# Reading a nanobody interface on the toxin YkfI, swap by swap

YkfI is a toxin from Enterobacterales bacteria. The site studied here is mostly helical, with a few loop residues, and mixes small or hydrophobic side chains with charged ones.

Target sequence, possibly a single domain: MMQTQQFWQATASALLARHFGLTLNDTDLCDEACVDALQKAGIKPFEAINDLVDKYHLTHLDGAAYRPRSPYLTAADELIAGLEAGATLGFIGHP

Starting binder, a 113-residue nanobody: QVQLQESGGGLVQPGGSLRLSCAASGTIADIMLMGWYRQAPGKERELVASIYKDGRSWYAESVEGRFTISRDNVKNTLYLQMNSLKPEDTAMYYCRDFGSNSWGQGTQVTVSS

The predicted pose of the binder on its target:
């Protein structure tokens, strides 16, 4: 899926909020130059956030009740977050 | 804290090659995205190439096919192999760690006709 920088950041924001209770401003992903470079290299939002999980040892908000074996996000998590981001921005992208 | 030191710049003839190095000190283990920027006299600093921790990379159109970015996690070093150098590649080259927003002091590359 080809994504604009705006959609990339909206998806990242939704992932951070839903799973970790964070905002873009709590992370390096608020830096537009960083996001631009990640997007250029083909890095998806959930992949970049999984590096933050490793760096800061993040755990899910729900205390792992939903995810007892892994703190990492998946492409499926991003697909759901992307639907939310698309609806919010009026793009309405759908799997 | 990450400290970055570039080296490998110099004077080279058109068509020549140089290999830039960026030695990282401190805690480099979780650097997810690094890049090389350049700044020619009177111009804005521009991203030339970037590399993610898993090796995925990007190149500016002006250098694609001639430059290769790489990283050595054992030596904590980022590289830029520059081949088929042209006078327009003359610039100060800077290493950047995007995560910490750290920059090196730069290394000069001069391609003289």
């Amino acid at each position: 899926m080809m994504q604009t920088q705006q959609f990339w950041q909206a998806t990242a924001s939704a992932l951070l909020a839903r799973h970790f209770g964070l905002t873009l401003n709590d992370t390096d992903l608020c830096d537009e130059a960083c996001v631009d470079a990640l997007q250029k290299a083909g890095i998806k939002p959930f992949e970049a956030i999984n590096d933050l999980v490793d760096k800061y040892h993040l755990t899910h908000l729900d205390g792992a009740a939903y995810r007892p074996r892994s703190p990492y996000l998946t492409a499926a998590d991003e697909l759901i977050a992307g639907l939310e981001a698309g609806a919010t921005l009026g793009f309405i992208g759908h799997p | 804290q990450v400290q970055l030191q570039e080296s490998g710049g110099g004077l080279v003839q058109p068509g020549g090659s140089l290999r830039l190095s960026c030695a990282a000190s401190g805690t480099i283990a979780d650097i997810m995205l690094m890049g090389w920027y350049r700044q020619a006299p009177g111009k804005e600093r521009e991203l030339v190439a970037s590399i993610y921790k898993d090796g995925r990379s990007w190149y500016a159109e002006s250098v694609e096919g001639r430059f290769t970015i790489s990283r050595d996690n054992v030596k904590n070093t980022l590289y830029l192999q520059m081949n088929s150098l042209k006078p327009e590649d003359t610039a100060m080259y800077y290493c950047r760690d995007f995560g910490s927003n750290s920059w090196g002091q730069g290394t000069q590359v001069t391609v003289s006709s």

Numbering runs sequentially along each chain, without an antibody scheme, and CDR1 to CDR3 are the nanobody's binding loops. Every structure and binding outcome here was predicted by computer, and none was measured. A script chose the swaps, and each mutant was compared with the parent, meaning the best design up to that point.

## 1. W58Q

Swapping the binder's Trp58 for glutamine was predicted to impair binding severely. In the parent, this CDR2 tryptophan lay against the target's Lys40 and Ala41. The mutant could not be placed reliably, suggesting that a slim, polar amide was a poor substitute for the broad ring.

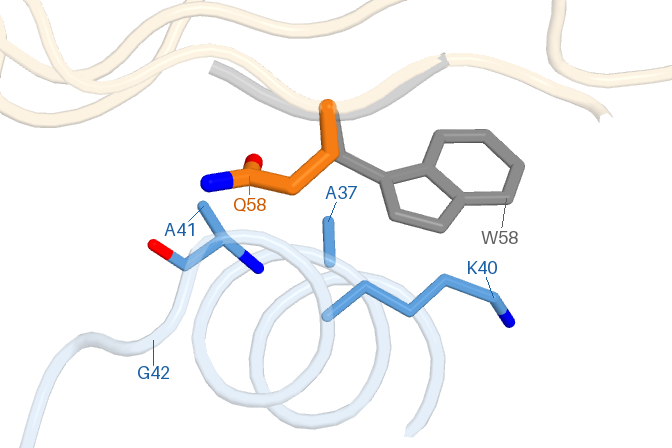
W58Q laid onto the parent's pose near target Ala37, Lys40, Ala41 and Gly42, with the old side chain gray, the new one orange and target residues blue. Here and below, any dashes link polar atoms that lie close in one sampled model; the text counts only contacts that most of the models share.

## 2. Y52S

Predicted affinity was lower with serine in place of CDR2's Tyr52. The tyrosine had touched the target's Leu38 and Ile43 while hydrogen bonding to Asp51 and the Glu47 backbone. Serine kept only Ile43, probably being too short to reach the rest. The binder's Trp58 also lost Ala41, and its Asp54 came near the similarly charged Glu47.

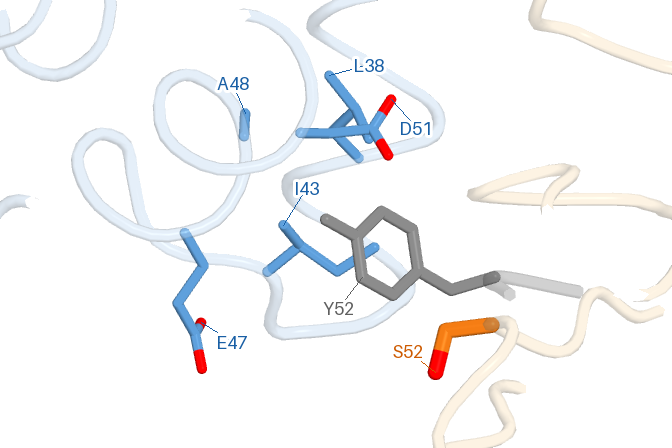
Y52S with target Leu38, Ile43, Glu47, Ala48 and Asp51.

## 3. F98I

The CDR3 swap F98I brought a predicted loss. Phenylalanine had covered the target's Ala33, Cys34 and Ala37, whereas isoleucine missed Ala33, though the binder's Met32 picked up Leu38. Such small residues leave a shallow surface, which a flat ring may cover better than a branched chain.

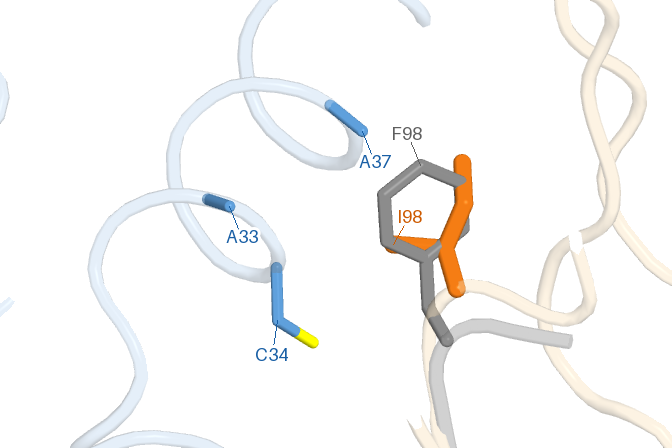
F98I beside target Ala33, Cys34 and Ala37.

## 4. R56K

R56K, in CDR2, was predicted to be very harmful. Lysine preserved arginine's salt bridge to the target's Glu47 and its contact with Ile43, but dropped the hydrogen bond to the Gly42 backbone. The binder's Trp58 also lost Ala41. Arginine's forked tip can serve several partners at once, so charge alone apparently was not enough.

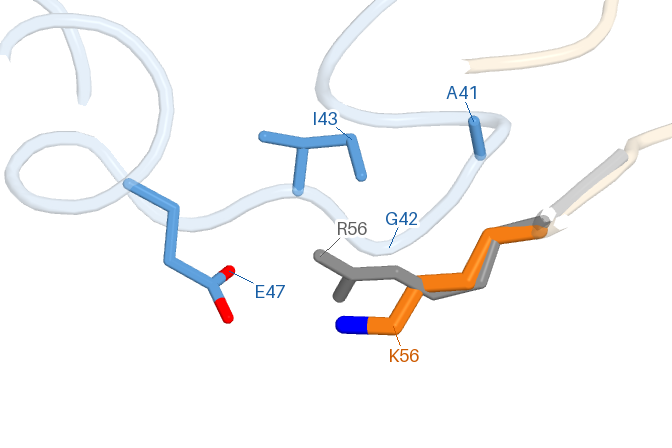
R56K with target Ala41, Gly42, Ile43 and Glu47.

## 5. Y52I

Isoleucine at binder position 52 gave a large predicted loss. No dependable binding arrangement emerged, so its contacts were unknown. Like serine, it lacks the long ring that presumably let tyrosine lie against the target's Leu38 and Ile43 while delivering a hydroxyl to Asp51.

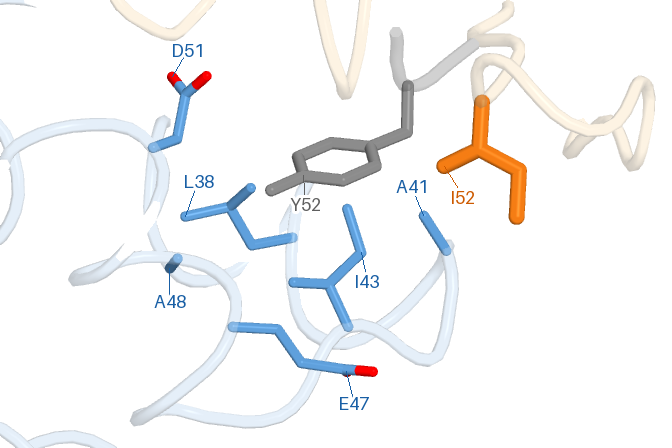
Y52I among target Leu38, Ala41, Ile43, Glu47, Ala48 and Asp51.

## 6. D30Y

D30Y, in CDR1, was predicted to improve binding. Aspartate had only grazed the target's Lys55, while tyrosine rested against both Asp54 and Lys55. The binder's Gly99 also gained a backbone hydrogen bond to Lys55, although Tyr52 lost Leu38 and Trp58 lost Ala41.

A ring can lie along the carbon portions of charged side chains, and that added surface may explain the gain. This mutant became the parent.

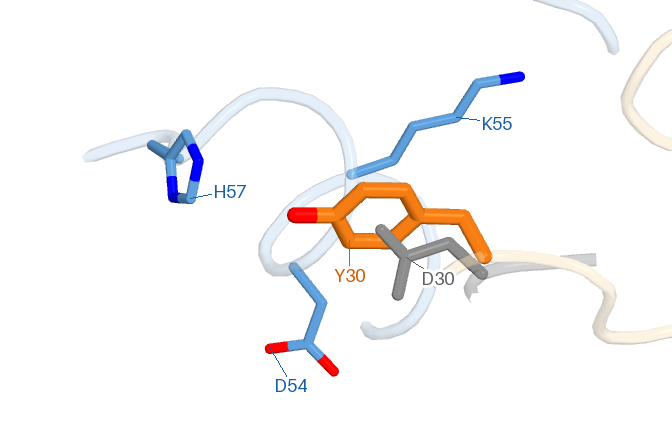
D30Y near target Asp54, Lys55 and His57.

## 7. R56Y

Predicted affinity fell sharply when the binder's Arg56 became tyrosine. The mutant had no trustworthy placement on YkfI. Tyrosine cannot form a salt bridge with the target's Glu47, and its ring probably could not mimic arginine's reach to the Gly42 backbone.

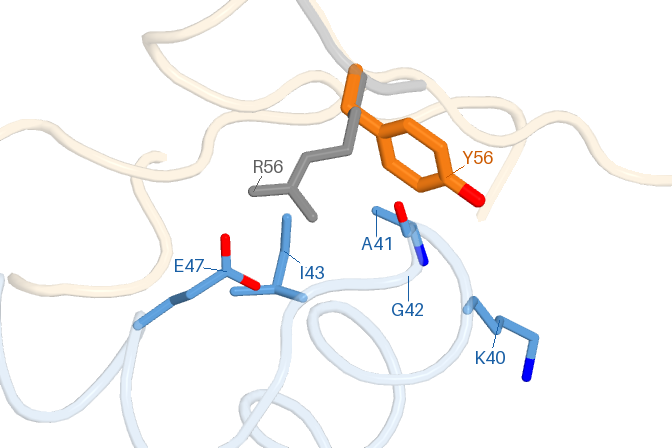
R56Y laid onto the parent's pose by target Lys40, Ala41, Gly42, Ile43 and Glu47.

## 8. D54T

Replacing the binder's Asp54 with threonine was predicted to impair binding greatly. The aspartate had sat near the target's Glu47, a seemingly unfavorable pairing of negative charges, and threonine made no lasting contact with the target. The contacts did not explain the result, though aspartate often stabilizes turns and may have helped shape CDR2.

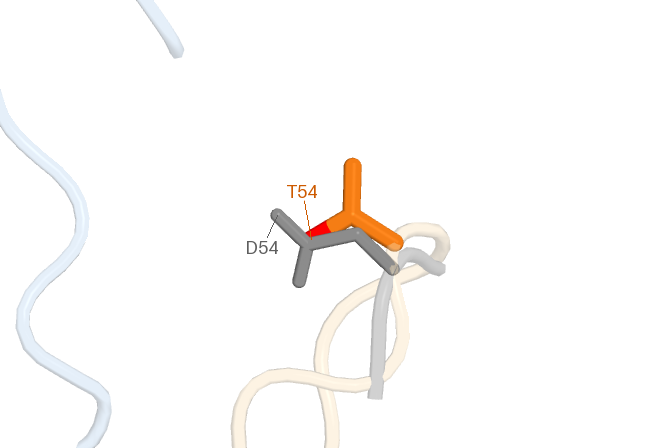
D54T, with no target residue close enough to be drawn.

## 9. R56K

R56K, now on the parent carrying Tyr30, again produced a large predicted loss. This time lysine held only the target's Ile43, giving up both the Gly42 hydrogen bond and the Glu47 salt bridge. The binder's Tyr52 regained Leu38, which evidently did not compensate. Both lysine mutants lacked the Gly42 bond, hinting at its importance.

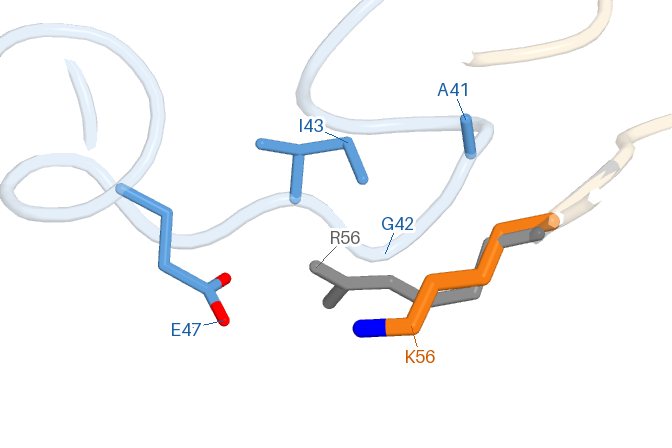
R56K near target Ala41, Gly42, Ile43 and Glu47.

## 10. R96Y

The CDR3 swap R96Y was predicted to be harmless, with no clear gain. Arginine's salt bridge to the target's Asp31 vanished, and tyrosine found no consistent partner. Elsewhere in the binder, Gly99 lost its bond to Lys55, while Tyr52 gained Leu38 and Phe98 gained Ala33. These changes may have balanced out, and the parent kept Arg96.

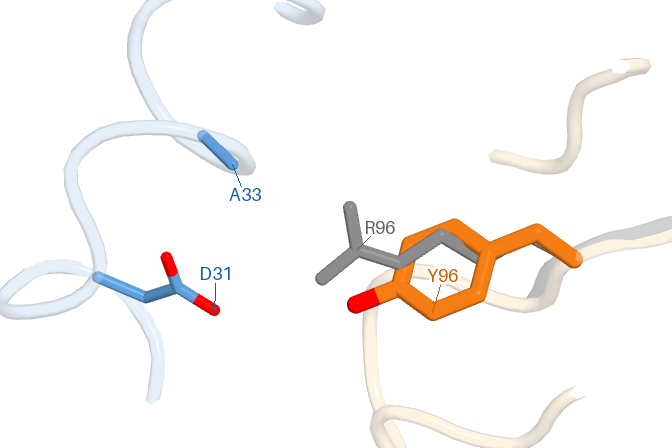
R96Y beside target Asp31 and Ala33.

## 11. L33I

Predicted affinity was higher with isoleucine replacing Leu33 in CDR1. Both residues touched the target's Ala37 and Leu38, so the visible changes lay elsewhere. The binder's Tyr52 gained contact with Leu38, Lys53 with Asp51 and Phe98 with Ala33, while Gly99 lost its bond to Lys55.

Isoleucine branches closer to the backbone, which may have helped its neighbors settle against the target. The new parent carried both D30Y and L33I.

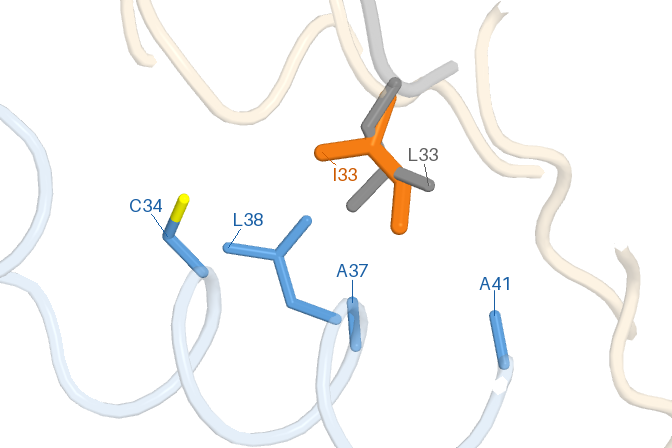
L33I with target Cys34, Ala37, Leu38 and Ala41.

## 12. G99K

Lysine in place of CDR3's Gly99 was predicted to be highly harmful. Glycine had just skimmed the target's Asp28, Cys34 and Lys55. Lysine pressed against Asp28 and Lys55, bringing two positive charges together. The binder's Tyr30 also lost the target's Asp54, and Arg96 lost its salt bridge. Repulsion from Lys55 plausibly disturbed the interface.

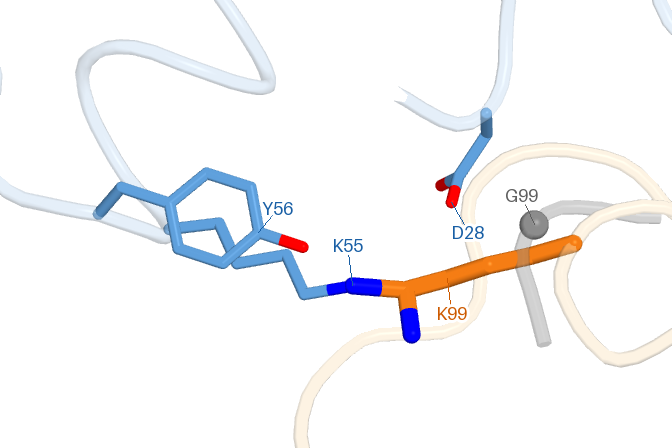
G99K near target Asp28, Lys55 and Tyr56.

## 13. S50V

S50V, in CDR2, left predicted affinity about the same. Serine had sat at the fringe of the target's Ala37 and Ala41. Valine made firmer contact with Ala37, and the binder's Leu47 reached Lys40. A small hydrophobic group seemed to fit without adding much, so the swap was not kept.

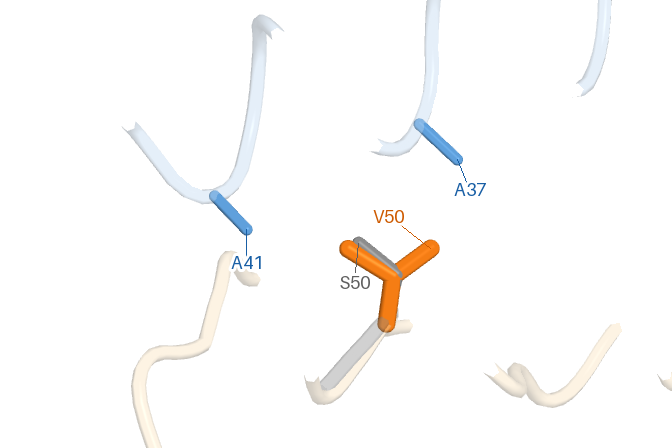
S50V beside target Ala37 and Ala41.

## 14. M32L

A predicted loss followed the CDR1 swap M32L. Leucine touched the target's Asp51 just as methionine had, but the binder's Tyr52 no longer nestled against that aspartate. Methionine's flexible, unbranched chain may have shared this space more easily.

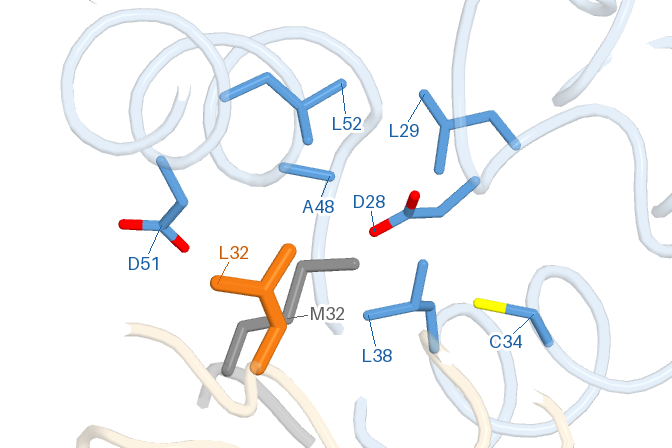
M32L among target Asp28, Leu29, Cys34, Leu38, Ala48, Asp51 and Leu52.

## 15. G99Y

Tyrosine at binder position 99 was predicted to be neutral. Where glycine had made only glancing contact, tyrosine lay against the target's Cys34, Leu38 and Asp51. It hydrogen bonded to Asp51 and the Ala48 backbone, and its own backbone bonded to Lys55. The binder's Lys53 lost some contact with Asp51.

Why so much new contact brought no predicted gain was unclear, and Gly99 stayed. Still, room for a ring suggested that lysine's problem had been charge more than size.

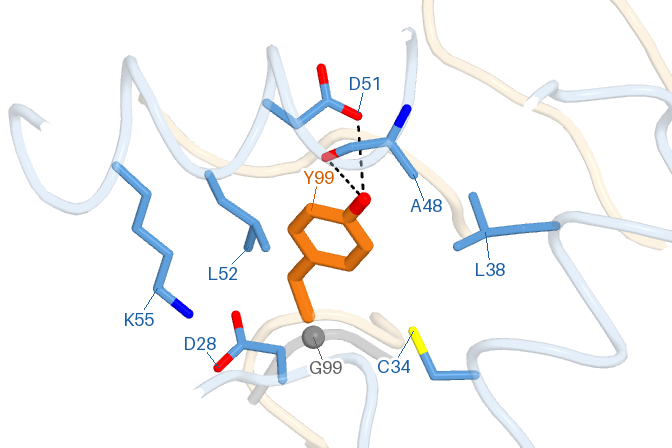
G99Y with target Asp28, Cys34, Leu38, Ala48, Asp51, Leu52 and Lys55.

## 16. W58K

W58K, in CDR2, was predicted to impair binding drastically. Tryptophan had leaned on the target's Lys40, and with lysine the complex could not be modelled convincingly. Repulsion was possible, but uncharged glutamine had also fared badly, making loss of the ring the simpler shared explanation.

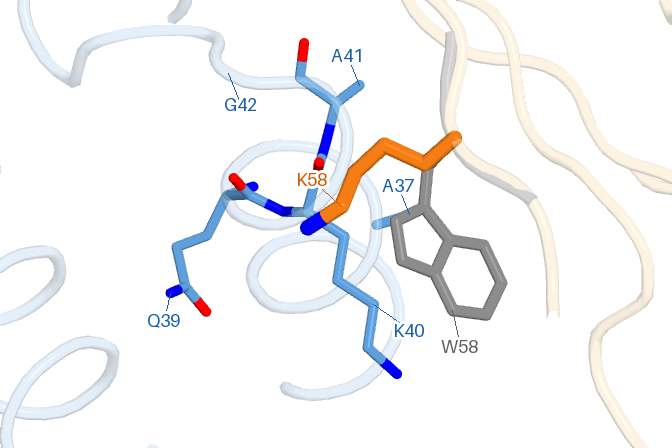
W58K laid onto the parent's pose near target Ala37, Gln39, Lys40, Ala41 and Gly42.

## 17. R96N

Asparagine at binder position 96 lowered predicted affinity. The salt bridge to the target's Asp31 disappeared with nothing in its place, though the binder's Met32 gained Leu38. Tyrosine had shed the same bridge at no predicted cost, albeit in an earlier parent, so charge was unlikely to be the whole story. A large side chain may help support CDR3.

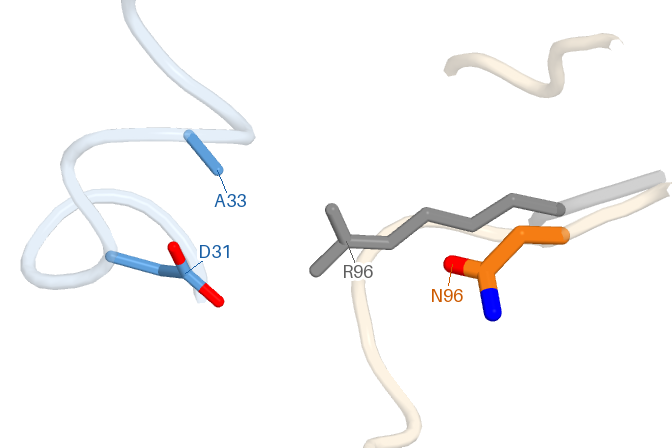
R96N beside target Asp31 and Ala33.

## 18. S57G

Predicted affinity was essentially unchanged by S57G in CDR2. Serine had only brushed the target's Ala41, and glycine made similarly faint contact with Lys40 and Ala41. The side chain seemed to contribute little, and the parent stood.

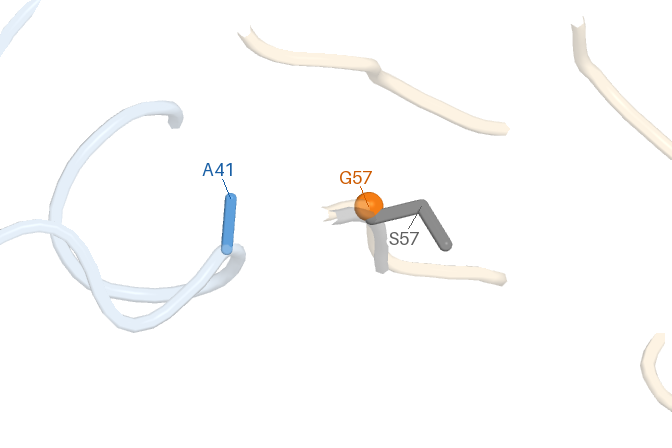
S57G near target Ala41.

## The final design

The best design carried D30Y and L33I. Its interface was modelled with confidence, and it was predicted to bind far better than the starting nanobody.

Final sequence: QVQLQESGGGLVQPGGSLRLSCAASGTIAYIMIMGWYRQAPGKERELVASIYKDGRSWYAESVEGRFTISRDNVKNTLYLQMNSLKPEDTAMYYCRDFGSNSWGQGTQVTVSS

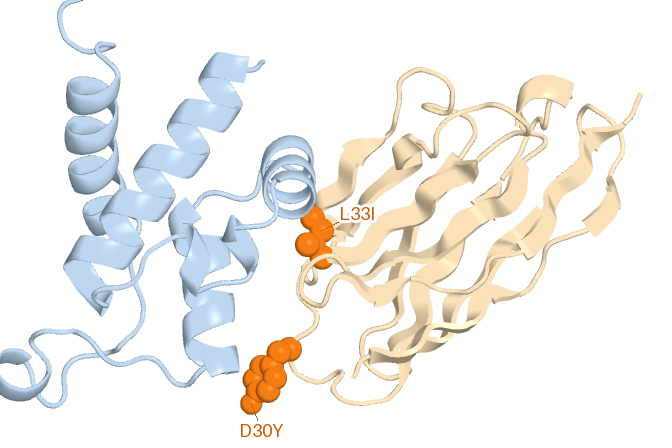
The whole final complex, with the target pale blue, the binder pale orange and the side chains that differ from the start as orange spheres.

## What YkfI wants from a binder

The predictions favored a CDR2 with particular side chains: Tyr52 spanning the target's Leu38, Ile43 and Asp51, Arg56 linking Glu47 to the Gly42 backbone, and Trp58 against Lys40. Every replacement at these positions was predicted to be harmful. Lys53 formed a salt bridge with Asp51 but was never varied.

In CDR1, they favored tyrosine at 30 against the target's Asp54 and Lys55, flexible methionine at 32 beside Asp51, and isoleucine at 33 over Ala37 and Leu38. In CDR3, they favored phenylalanine at 98 across Ala33, Cys34 and Ala37, and a large residue at 96, either arginine paired with Asp31 or tyrosine. Valine at 50, glycine at 57 and tyrosine at 99 were tolerated without predicted benefit.

The predictions argued against giving up the interface's aromatic rings, treating lysine as equivalent to Arg56, or placing lysine at 99 beside the target's Lys55. They also favored keeping the binder's Asp54, whose apparent charge conflict was a poor guide to its value.